# Swapping residues in a minibinder against a DUF3168 protein

The target was a DUF3168 domain-containing protein from Burkholderiales, and the sequence used may cover just one domain of it.

Target sequence: MSVEGDLFTVLKGLVGNRAYPDIAPQNPVLPFIVYQQVGGQPINFLSGVPDKRNGRFQINVWAKTRSEAGSIIRQAEDAVRLSPTLLADTLNGALSRYEETTGWYGSQQDFSIWFTT

The site lay mostly near the target's N-terminus. It comprised M1 and S2, a helix face (E4, G5, F8, T9, K12), strand residues A19 to P21 and Y35, and loop residues N17 and D22 to N27.

The binder was a 72-residue miniprotein, which at the outset could not be placed on the target with confidence.

Starting sequence: MSPVLRMILEQGFTVDEAYEILEDAWEEAGGDPDDAPYYFLFEDYYEEHKEELERAIARHRAAKAAGRPPSQ

Co-folded model of the target and the binder:
């Protein structure tokens, strides 16, 4: 399964299946998650093409309240870090966000994930 | 971006329409109604069920051209 599929499996239960890779629907139901790769470091082996890749993945939680967004991102961190299928480390603490036009509260956090291509 | 999602969008669908297509394909493939269709966005599931997705795309394209809601 792709890394994006593994992330969906890990995250979907936190948000009633509203975990979207890259792009959410235009008028999503709260709470929801959008996740995407925002970077990563290729690893060069001395004698071949690497069988694993590193990706930096950003998880954004959007919710009606600051408390709900904070709760969900903390659960996402635990679920990603404890997953037996993701080789993931957190890269930062959760960053609070607020979307003025919608009134949504956001929490954003980045993870280093290793995956096989 | 998922290659499957990109393929759907390149056929002229909006993101919202793409997610409707995925829901139709999930139902036809016998997907658990308590789960979500987004597994189609991932290559291994898509390859096992691509005929269901292709039929859902065709139904939505035909309905869009006719100006009517897609059938289920």
């Amino acid at each position: 399964m792709s890394v994006e599929g593994d992330l969906f499996t890990v995250l979907k239960g936190l948000v009633g299946n509203r975990a979207y890779p890259d792009i959410a629907p235009q008028n999503p139901v709260l709470p929801f998650i959008v996740y995407q790769q925002v970077g990563g470091q290729p690893i060069n082996f001395l004698s071949g093409v690497p069988d694993k890749r590193n990706g930096r993945f950003q998880i954004n939680v959007w919710a009606k309240t600051r408390s709900e967004a904070g709760s969900i991102i903390r659960q996402a961190e635990d679920a990603v870090r404890l997953s037996p299928t993701l080789l993931a480390d957190t890269l930062n603490g959760a960053l609070s966000r607020y979307e003025e036009t919608t009134g949504w509260y956001g929490s954003q956090q980045d993870f280093s994930i290793w995956f096989t291509t | 971006m998922s290659p499957v999602l990109r393929m759907i969008l390149e056929q002229g669908f909006t993101v919202d329409e793409a997610y409707e297509i995925l829901e139709d394909a999930w139902e036809e493939a016998g997907g658990d109604p308590d789960d979500a269709p987004y597994y189609f966005l991932f290559e291994d599931y898509y390859e096992e069920h691509k005929e269901e997705l292709e039929r859902a795309i065709a139904r939505h394209r035909a309905a869009k051209a006719a100006g009517r809601p897609p059938s289920q």

All structures and outcomes here were computed, and none was measured. Each round made one swap in the template, meaning the best binder so far.

## Round 1: D34T

D34T left the ranking essentially unchanged. The swap replaced an acidic residue in a binder loop with a small, neutral, branched one. Neither version had a dependable placement on the target, so no contacts could be compared. The starting design remained the template.

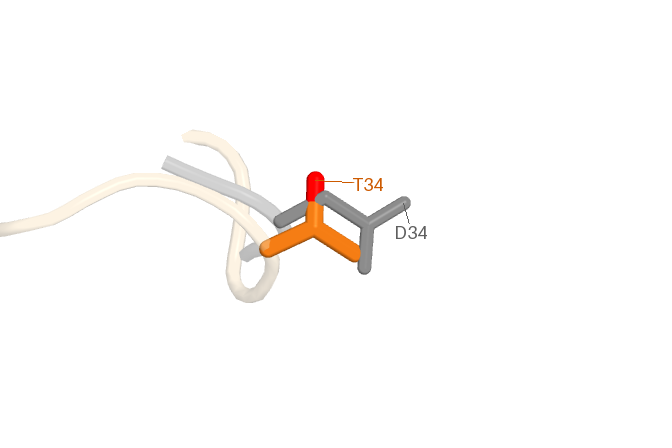
D34T in close-up, with no target residue near enough to draw; in all close-ups the old side chain is gray, the new one orange and target residues blue. Here and below, any dashes link polar atoms that lie close in one sampled model; the text goes by what most predictions agree on, which may be fewer bonds.

## Round 2: F42I

F42I was about level with the template by the score. This binder loop position stayed hydrophobic but traded a flat aromatic ring for a branched aliphatic group. With the docking uncertain on both sides, the tie said little about which shape the target preferred. F42 was retained.

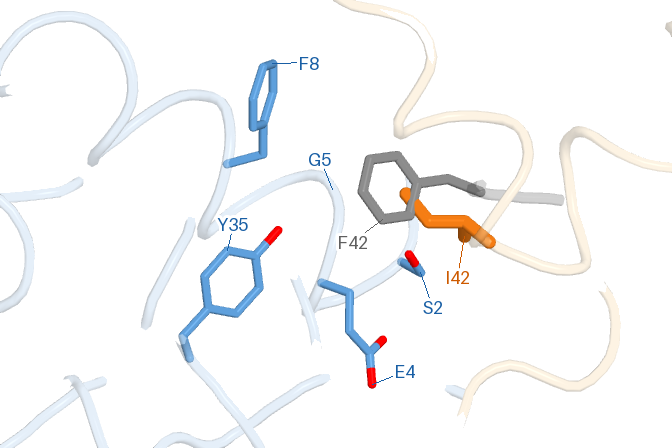
F42I with target S2, E4, G5, F8 and Y35.

## Round 3: Y19K

Y19K ranked lower and was discarded. A tyrosine in the binder's second helix gave way to a flexible, positively charged lysine. Losing the ring may have removed a useful packing surface, but neither design docked reliably enough to show this.

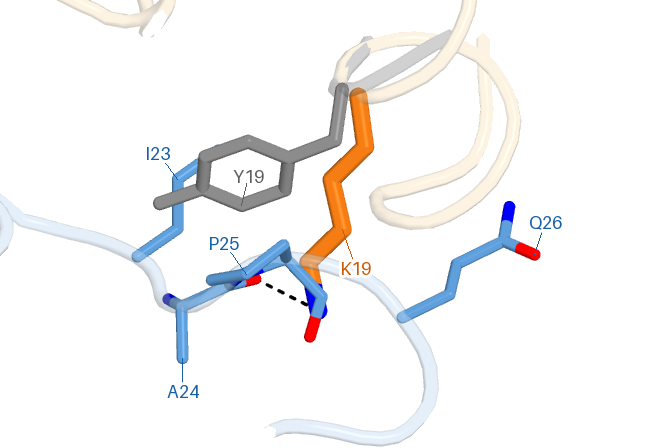
Y19K with target I23, A24, P25 and Q26, the old binder laid onto the new pose.

## Round 4: D16N

With D16N, the modelled interface neither improved nor deteriorated appreciably. Asparagine preserved the size of this second-helix residue and its ability to hydrogen-bond, while removing its charge. The binder's position remained unresolved, and the template kept D16.

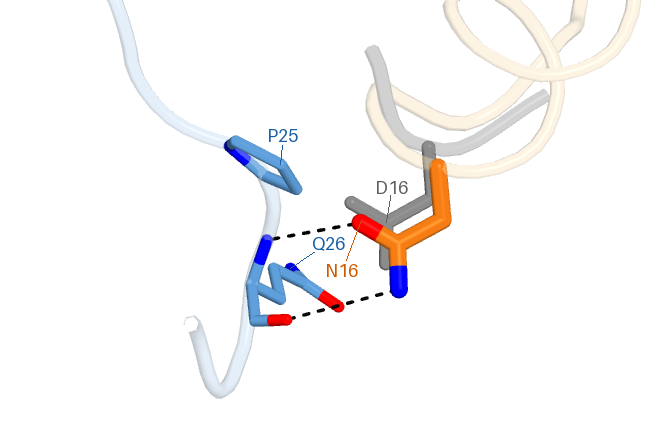
D16N with target P25 and Q26.

## Round 5: Y39W

Y39W was predicted to bind about as tightly as the template. It enlarged an aromatic side chain in the binder's third helix. Tryptophan offers more surface to bury, but neither ring had a well-defined partner on the target, and the swap was not taken up.

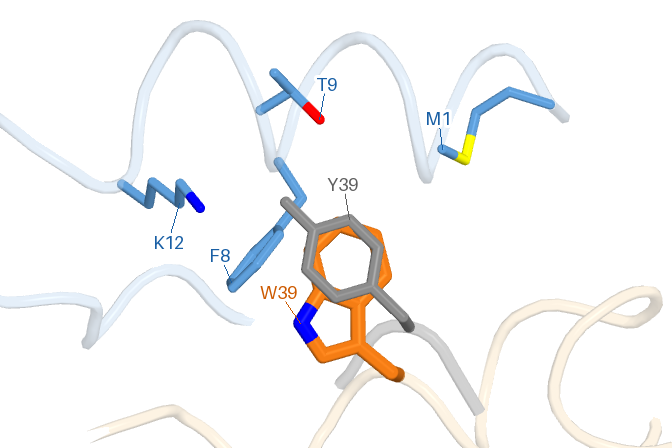
Y39W with target M1, F8, T9 and K12.

## Round 6: D44M

D44M was inferior by the score. It put a hydrophobic methionine in place of an aspartate in the binder's fourth helix. No trustworthy contacts were available to explain the decline, and D44 stayed.

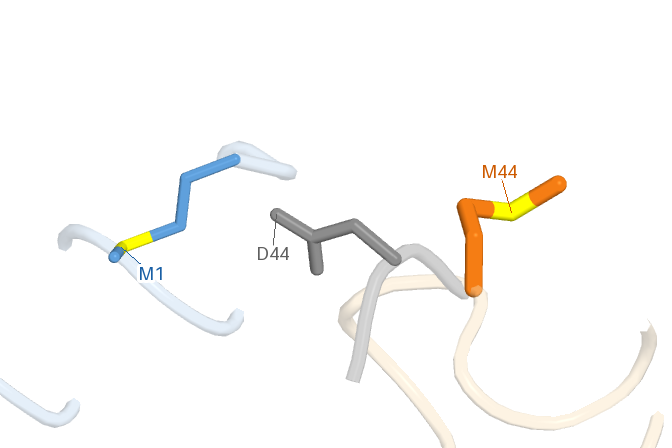
D44M with target M1.

## Round 7: Y19V

Y19V was predicted to bind more weakly and was set aside. Valine kept some hydrophobic character at this second-helix position, but it is much smaller than tyrosine and a poor helix former. Both designs lacked a settled pose. Together with the lysine result, this suggested that the large ring mattered.

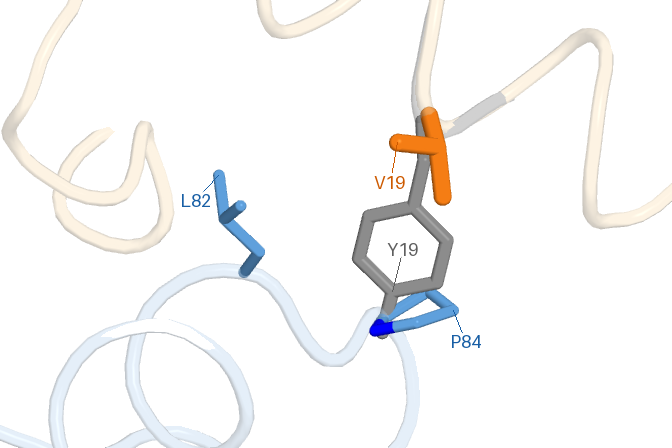
Y19V with target L82 and P84, the old binder laid onto the new pose.

## Round 8: A58R

A58R ranked about the same as the template. Adding a long, positive side chain to the binder's fourth helix did nothing to settle its placement on the target. The alanine was kept.

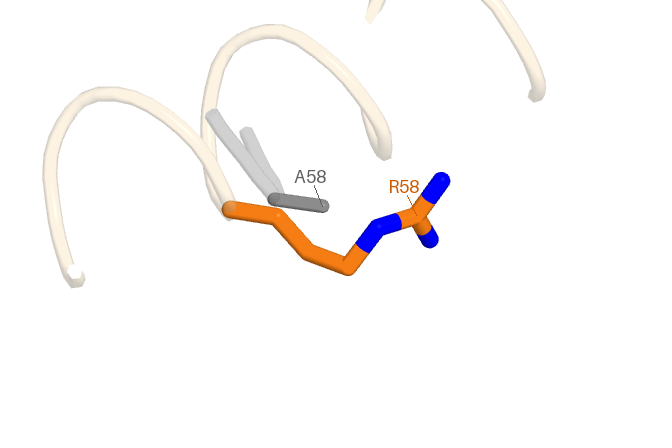
A58R, with no target residue near enough to draw.

## Round 9: Y19D

Y19D ranked below the template, again with no reliable pose before or after. A positive, a small hydrophobic and now a negative side chain had all fared worse at binder position 19. The simplest inference was that each lacked tyrosine's bulky ring, whether it served the fold or the interface. The starting design was still the template.

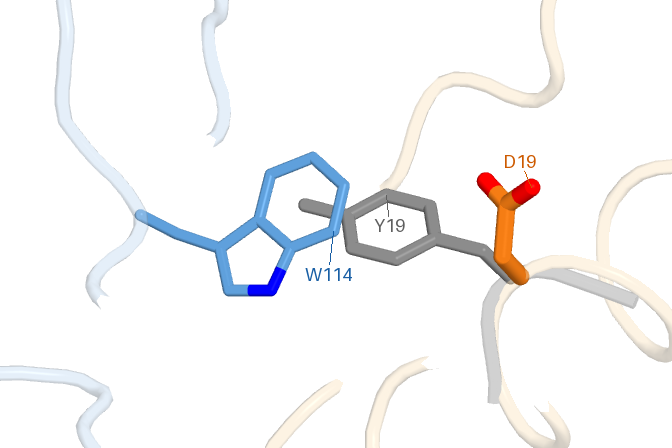
Y19D with target W114, the old binder laid onto the new pose.

## Round 10: A36S

With A36S, the modelled interface improved. The alanine version had no definite placement, whereas the serine version docked with S36, in the loop before the binder's third helix, resting against target F8 and N17.

Serine adds a hydroxyl with very little bulk. That plausibly suited a spot bordered by an aromatic ring and a polar loop residue, and it may also have steadied the binder's own loop. This design became the template.

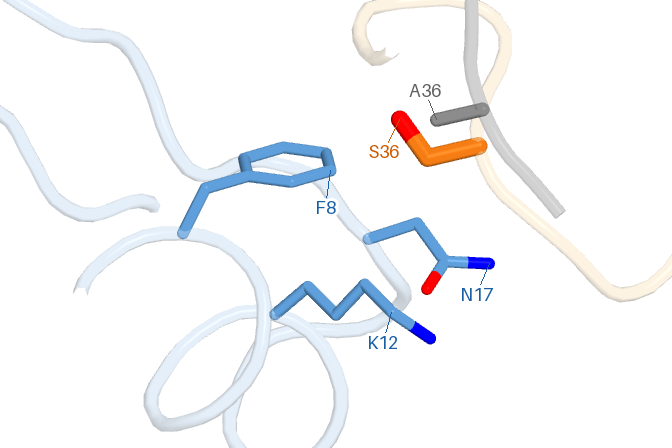
A36S with target F8, K12 and N17.

## Round 11: Y39H

Y39H was predicted to bind more weakly. In the template, Y39 of the third helix lay against target F8 and K12, and with histidine the docking became uncertain again. The smaller, more polar ring probably covered the phenylalanine and the hydrocarbon part of the lysine less well. The swap was dropped.

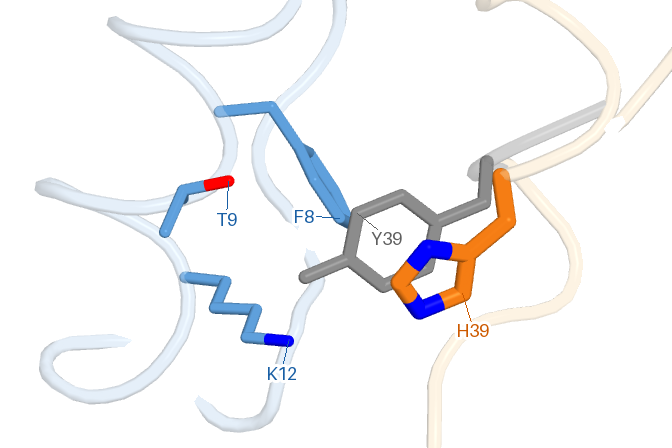
Y39H with target F8, T9 and K12.

## Round 12: Y39W

Y39W, this time alongside S36, was superior by the score and was carried forward. Tryptophan kept the tyrosine's contacts with target F8 and K12 and extended them to M1 and T9. The order of histidine, tyrosine and tryptophan suggested that this helix face rewarded a broad aromatic surface.

The same swap had made no real difference in round 5. Its benefit apparently depended on S36, perhaps because the larger ring helped only once the binder had a defined seat.

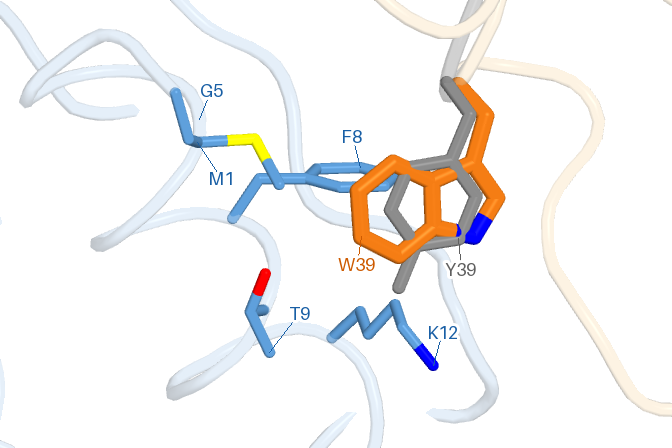
Y39W with target M1, G5, F8, T9 and K12.

## Round 13: F42E

The modelled interface deteriorated sharply with F42E. The binder's loop phenylalanine had nestled among target E4, G5, F8 and P21, and the glutamate variant had no dependable pose. Glycine's lack of a side chain leaves room for a ring to lie close to a helix. A carboxylate there would likely forfeit that packing and be repelled by E4. F42 stayed in the template.

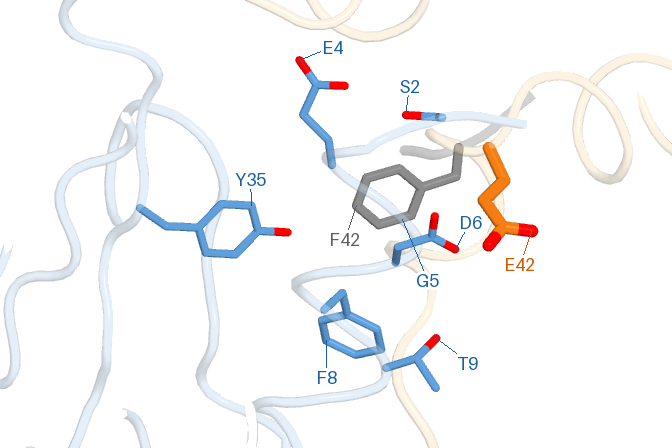
F42E with target S2, E4, G5, D6, F8, T9 and Y35.

## Round 14: S2N

S2N ranked lower and was not kept. The serine, in the binder's N-terminal loop, had only grazed target D22. Asparagine leaned on target P21 and formed a backbone hydrogen bond to D22, but the neighbouring binder M1 lost its own backbone bond to D22.

The terminus seemed to have shifted, exchanging one bond for another. The contacts did not show why the exchange was unfavorable, but they did show that a residue can gain contacts while the whole design slips.

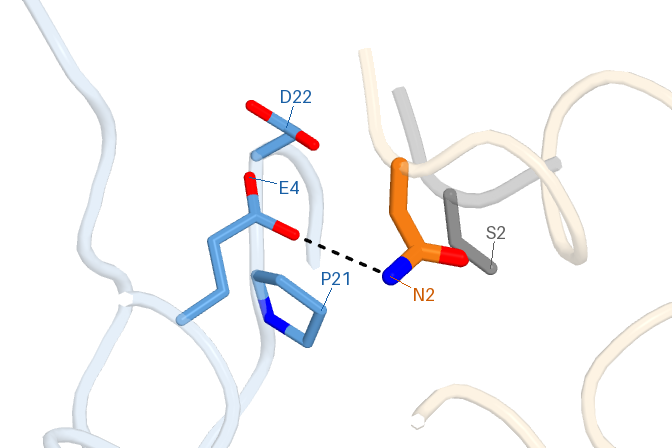
S2N with target E4, P21 and D22.

## Round 15: L22M

L22M was predicted to bind far more tightly and became the new template. Neither leucine nor methionine at this second-helix position made steady contact with the target. The gains appeared elsewhere: binder L5 now pressed against target I23, and binder D16 formed hydrogen bonds to target N27, including its backbone.

The effect therefore looked indirect. Methionine is unbranched and more flexible than leucine, and it may have let the binder's first two helices settle into a better fit with the target loop.

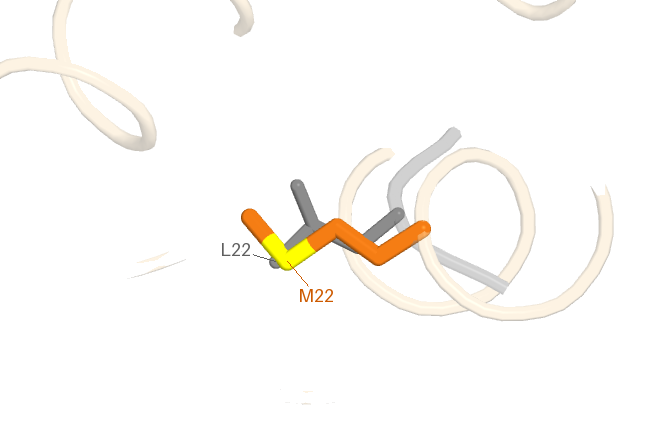
L22M, with no target residue near enough to draw.

## Round 16: D35Y

D35Y was far inferior by the score. The aspartate, in a binder loop, had formed a salt bridge with target K12, and the tyrosine variant could no longer be placed reliably. Losing the charge pairing was the likely cause, although the extra bulk could also have disturbed the loop. The template kept D35.

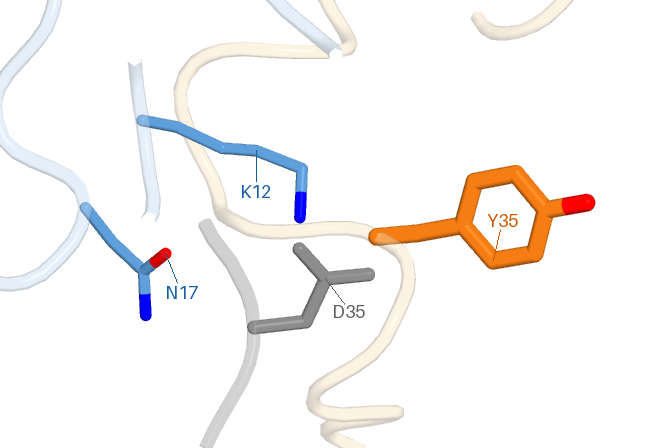
D35Y with target K12 and N17, the variant laid onto the earlier design's pose.

## Round 17: S36L

S36L ranked much lower and was discarded. In the current template, the loop serine touched target F8 and N17 and hydrogen-bonded to the N17 backbone. With leucine, the defined pose disappeared.

Leucine has no hydroxyl and may have been too large for the space. Since the smaller alanine had also fared worse than serine, size alone was an unlikely explanation, and the hydroxyl appeared to matter.

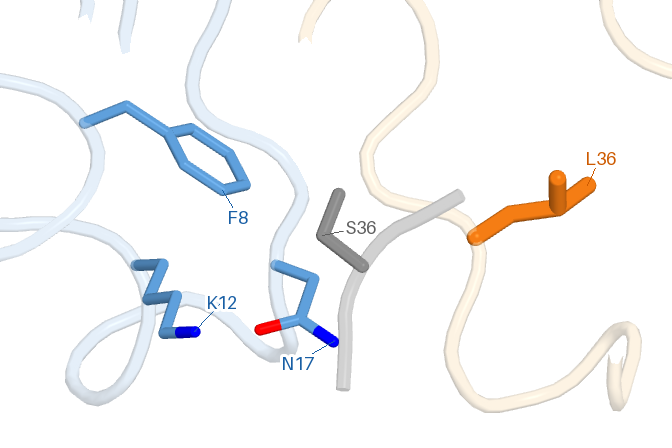
S36L with target F8, K12 and N17.

## Round 18: F42L

F42L was predicted to bind much more weakly, so F42 was retained. The ring's contacts with target E4, G5, F8 and P21 gave way to an uncertain placement, even though leucine is also hydrophobic.

Taken with the glutamate result, this pointed to a need for a flat aromatic ring at this loop position. Isoleucine had tied in round 2, but in a binder that had no settled interface to lose.

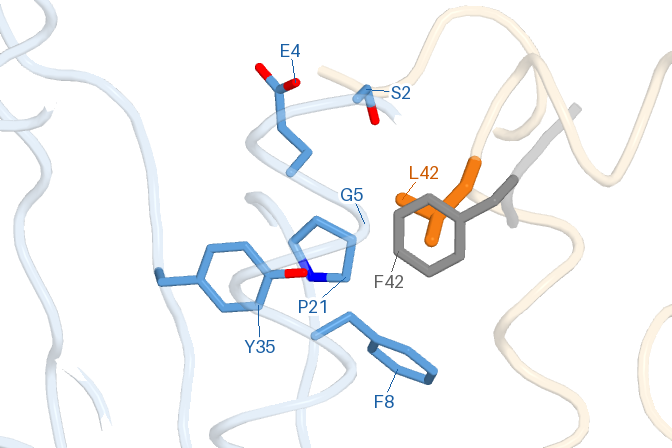
F42L with target S2, E4, G5, F8, P21 and Y35.

## The final design

The best design came from round 15 and carried L22M+A36S+Y39W. It ranked far higher than the starting design, and its interface was predicted with confidence.

Final sequence: MSPVLRMILEQGFTVDEAYEIMEDAWEEAGGDPDDSPYWFLFEDYYEEHKEELERAIARHRAAKAAGRPPSQ

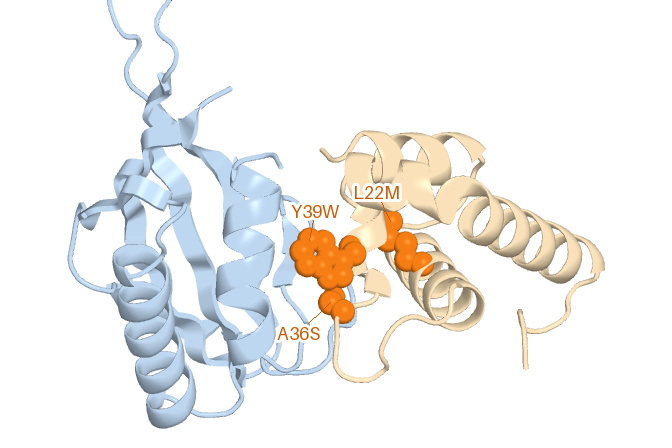
The whole final complex, with the target in pale blue, the binder in pale orange and the side chains that differ from the start as orange spheres.

## What this target wants from a binder

The predictions favored aromatic cover around target F8. Binder W39 spanned target M1, F8, T9 and K12, and it outranked the smaller tyrosine once S36 was present. Binder F42 lay over target E4, G5, F8 and P21, where neither leucine nor glutamate could stand in for it. Binder Y38 against target F8 and Y20, and L41 against P21, completed the patch, though neither was varied.

Beside this patch, the models favored short polar side chains: an acid at binder position 35 to pair with target K12, and a serine at 36 to reach the backbone of target N17. The backbone of binder D34 also bonded to N17.

The other main contact area was the target stretch from Y20 to N27. Binder M1, L5 and V15 gathered around target I23, and binder D16 hydrogen-bonded to target Q26 and N27. Binder Y19 lay on target Y20 and P25 and bonded to the I23 backbone, which may explain its poor tolerance of swaps, although those were tried before the pose settled. Methionine was favored at binder position 22, apparently supporting this area indirectly.

The predictions argued against smaller or non-aromatic side chains at binder positions 19, 39 and 42, and against bulky replacements for D35 or S36. S2N, which cost binder M1 its bond to target D22, and D44M were also disfavored. Ties seen before the binder had a defined pose were a poor guide to what the docked interface preferred.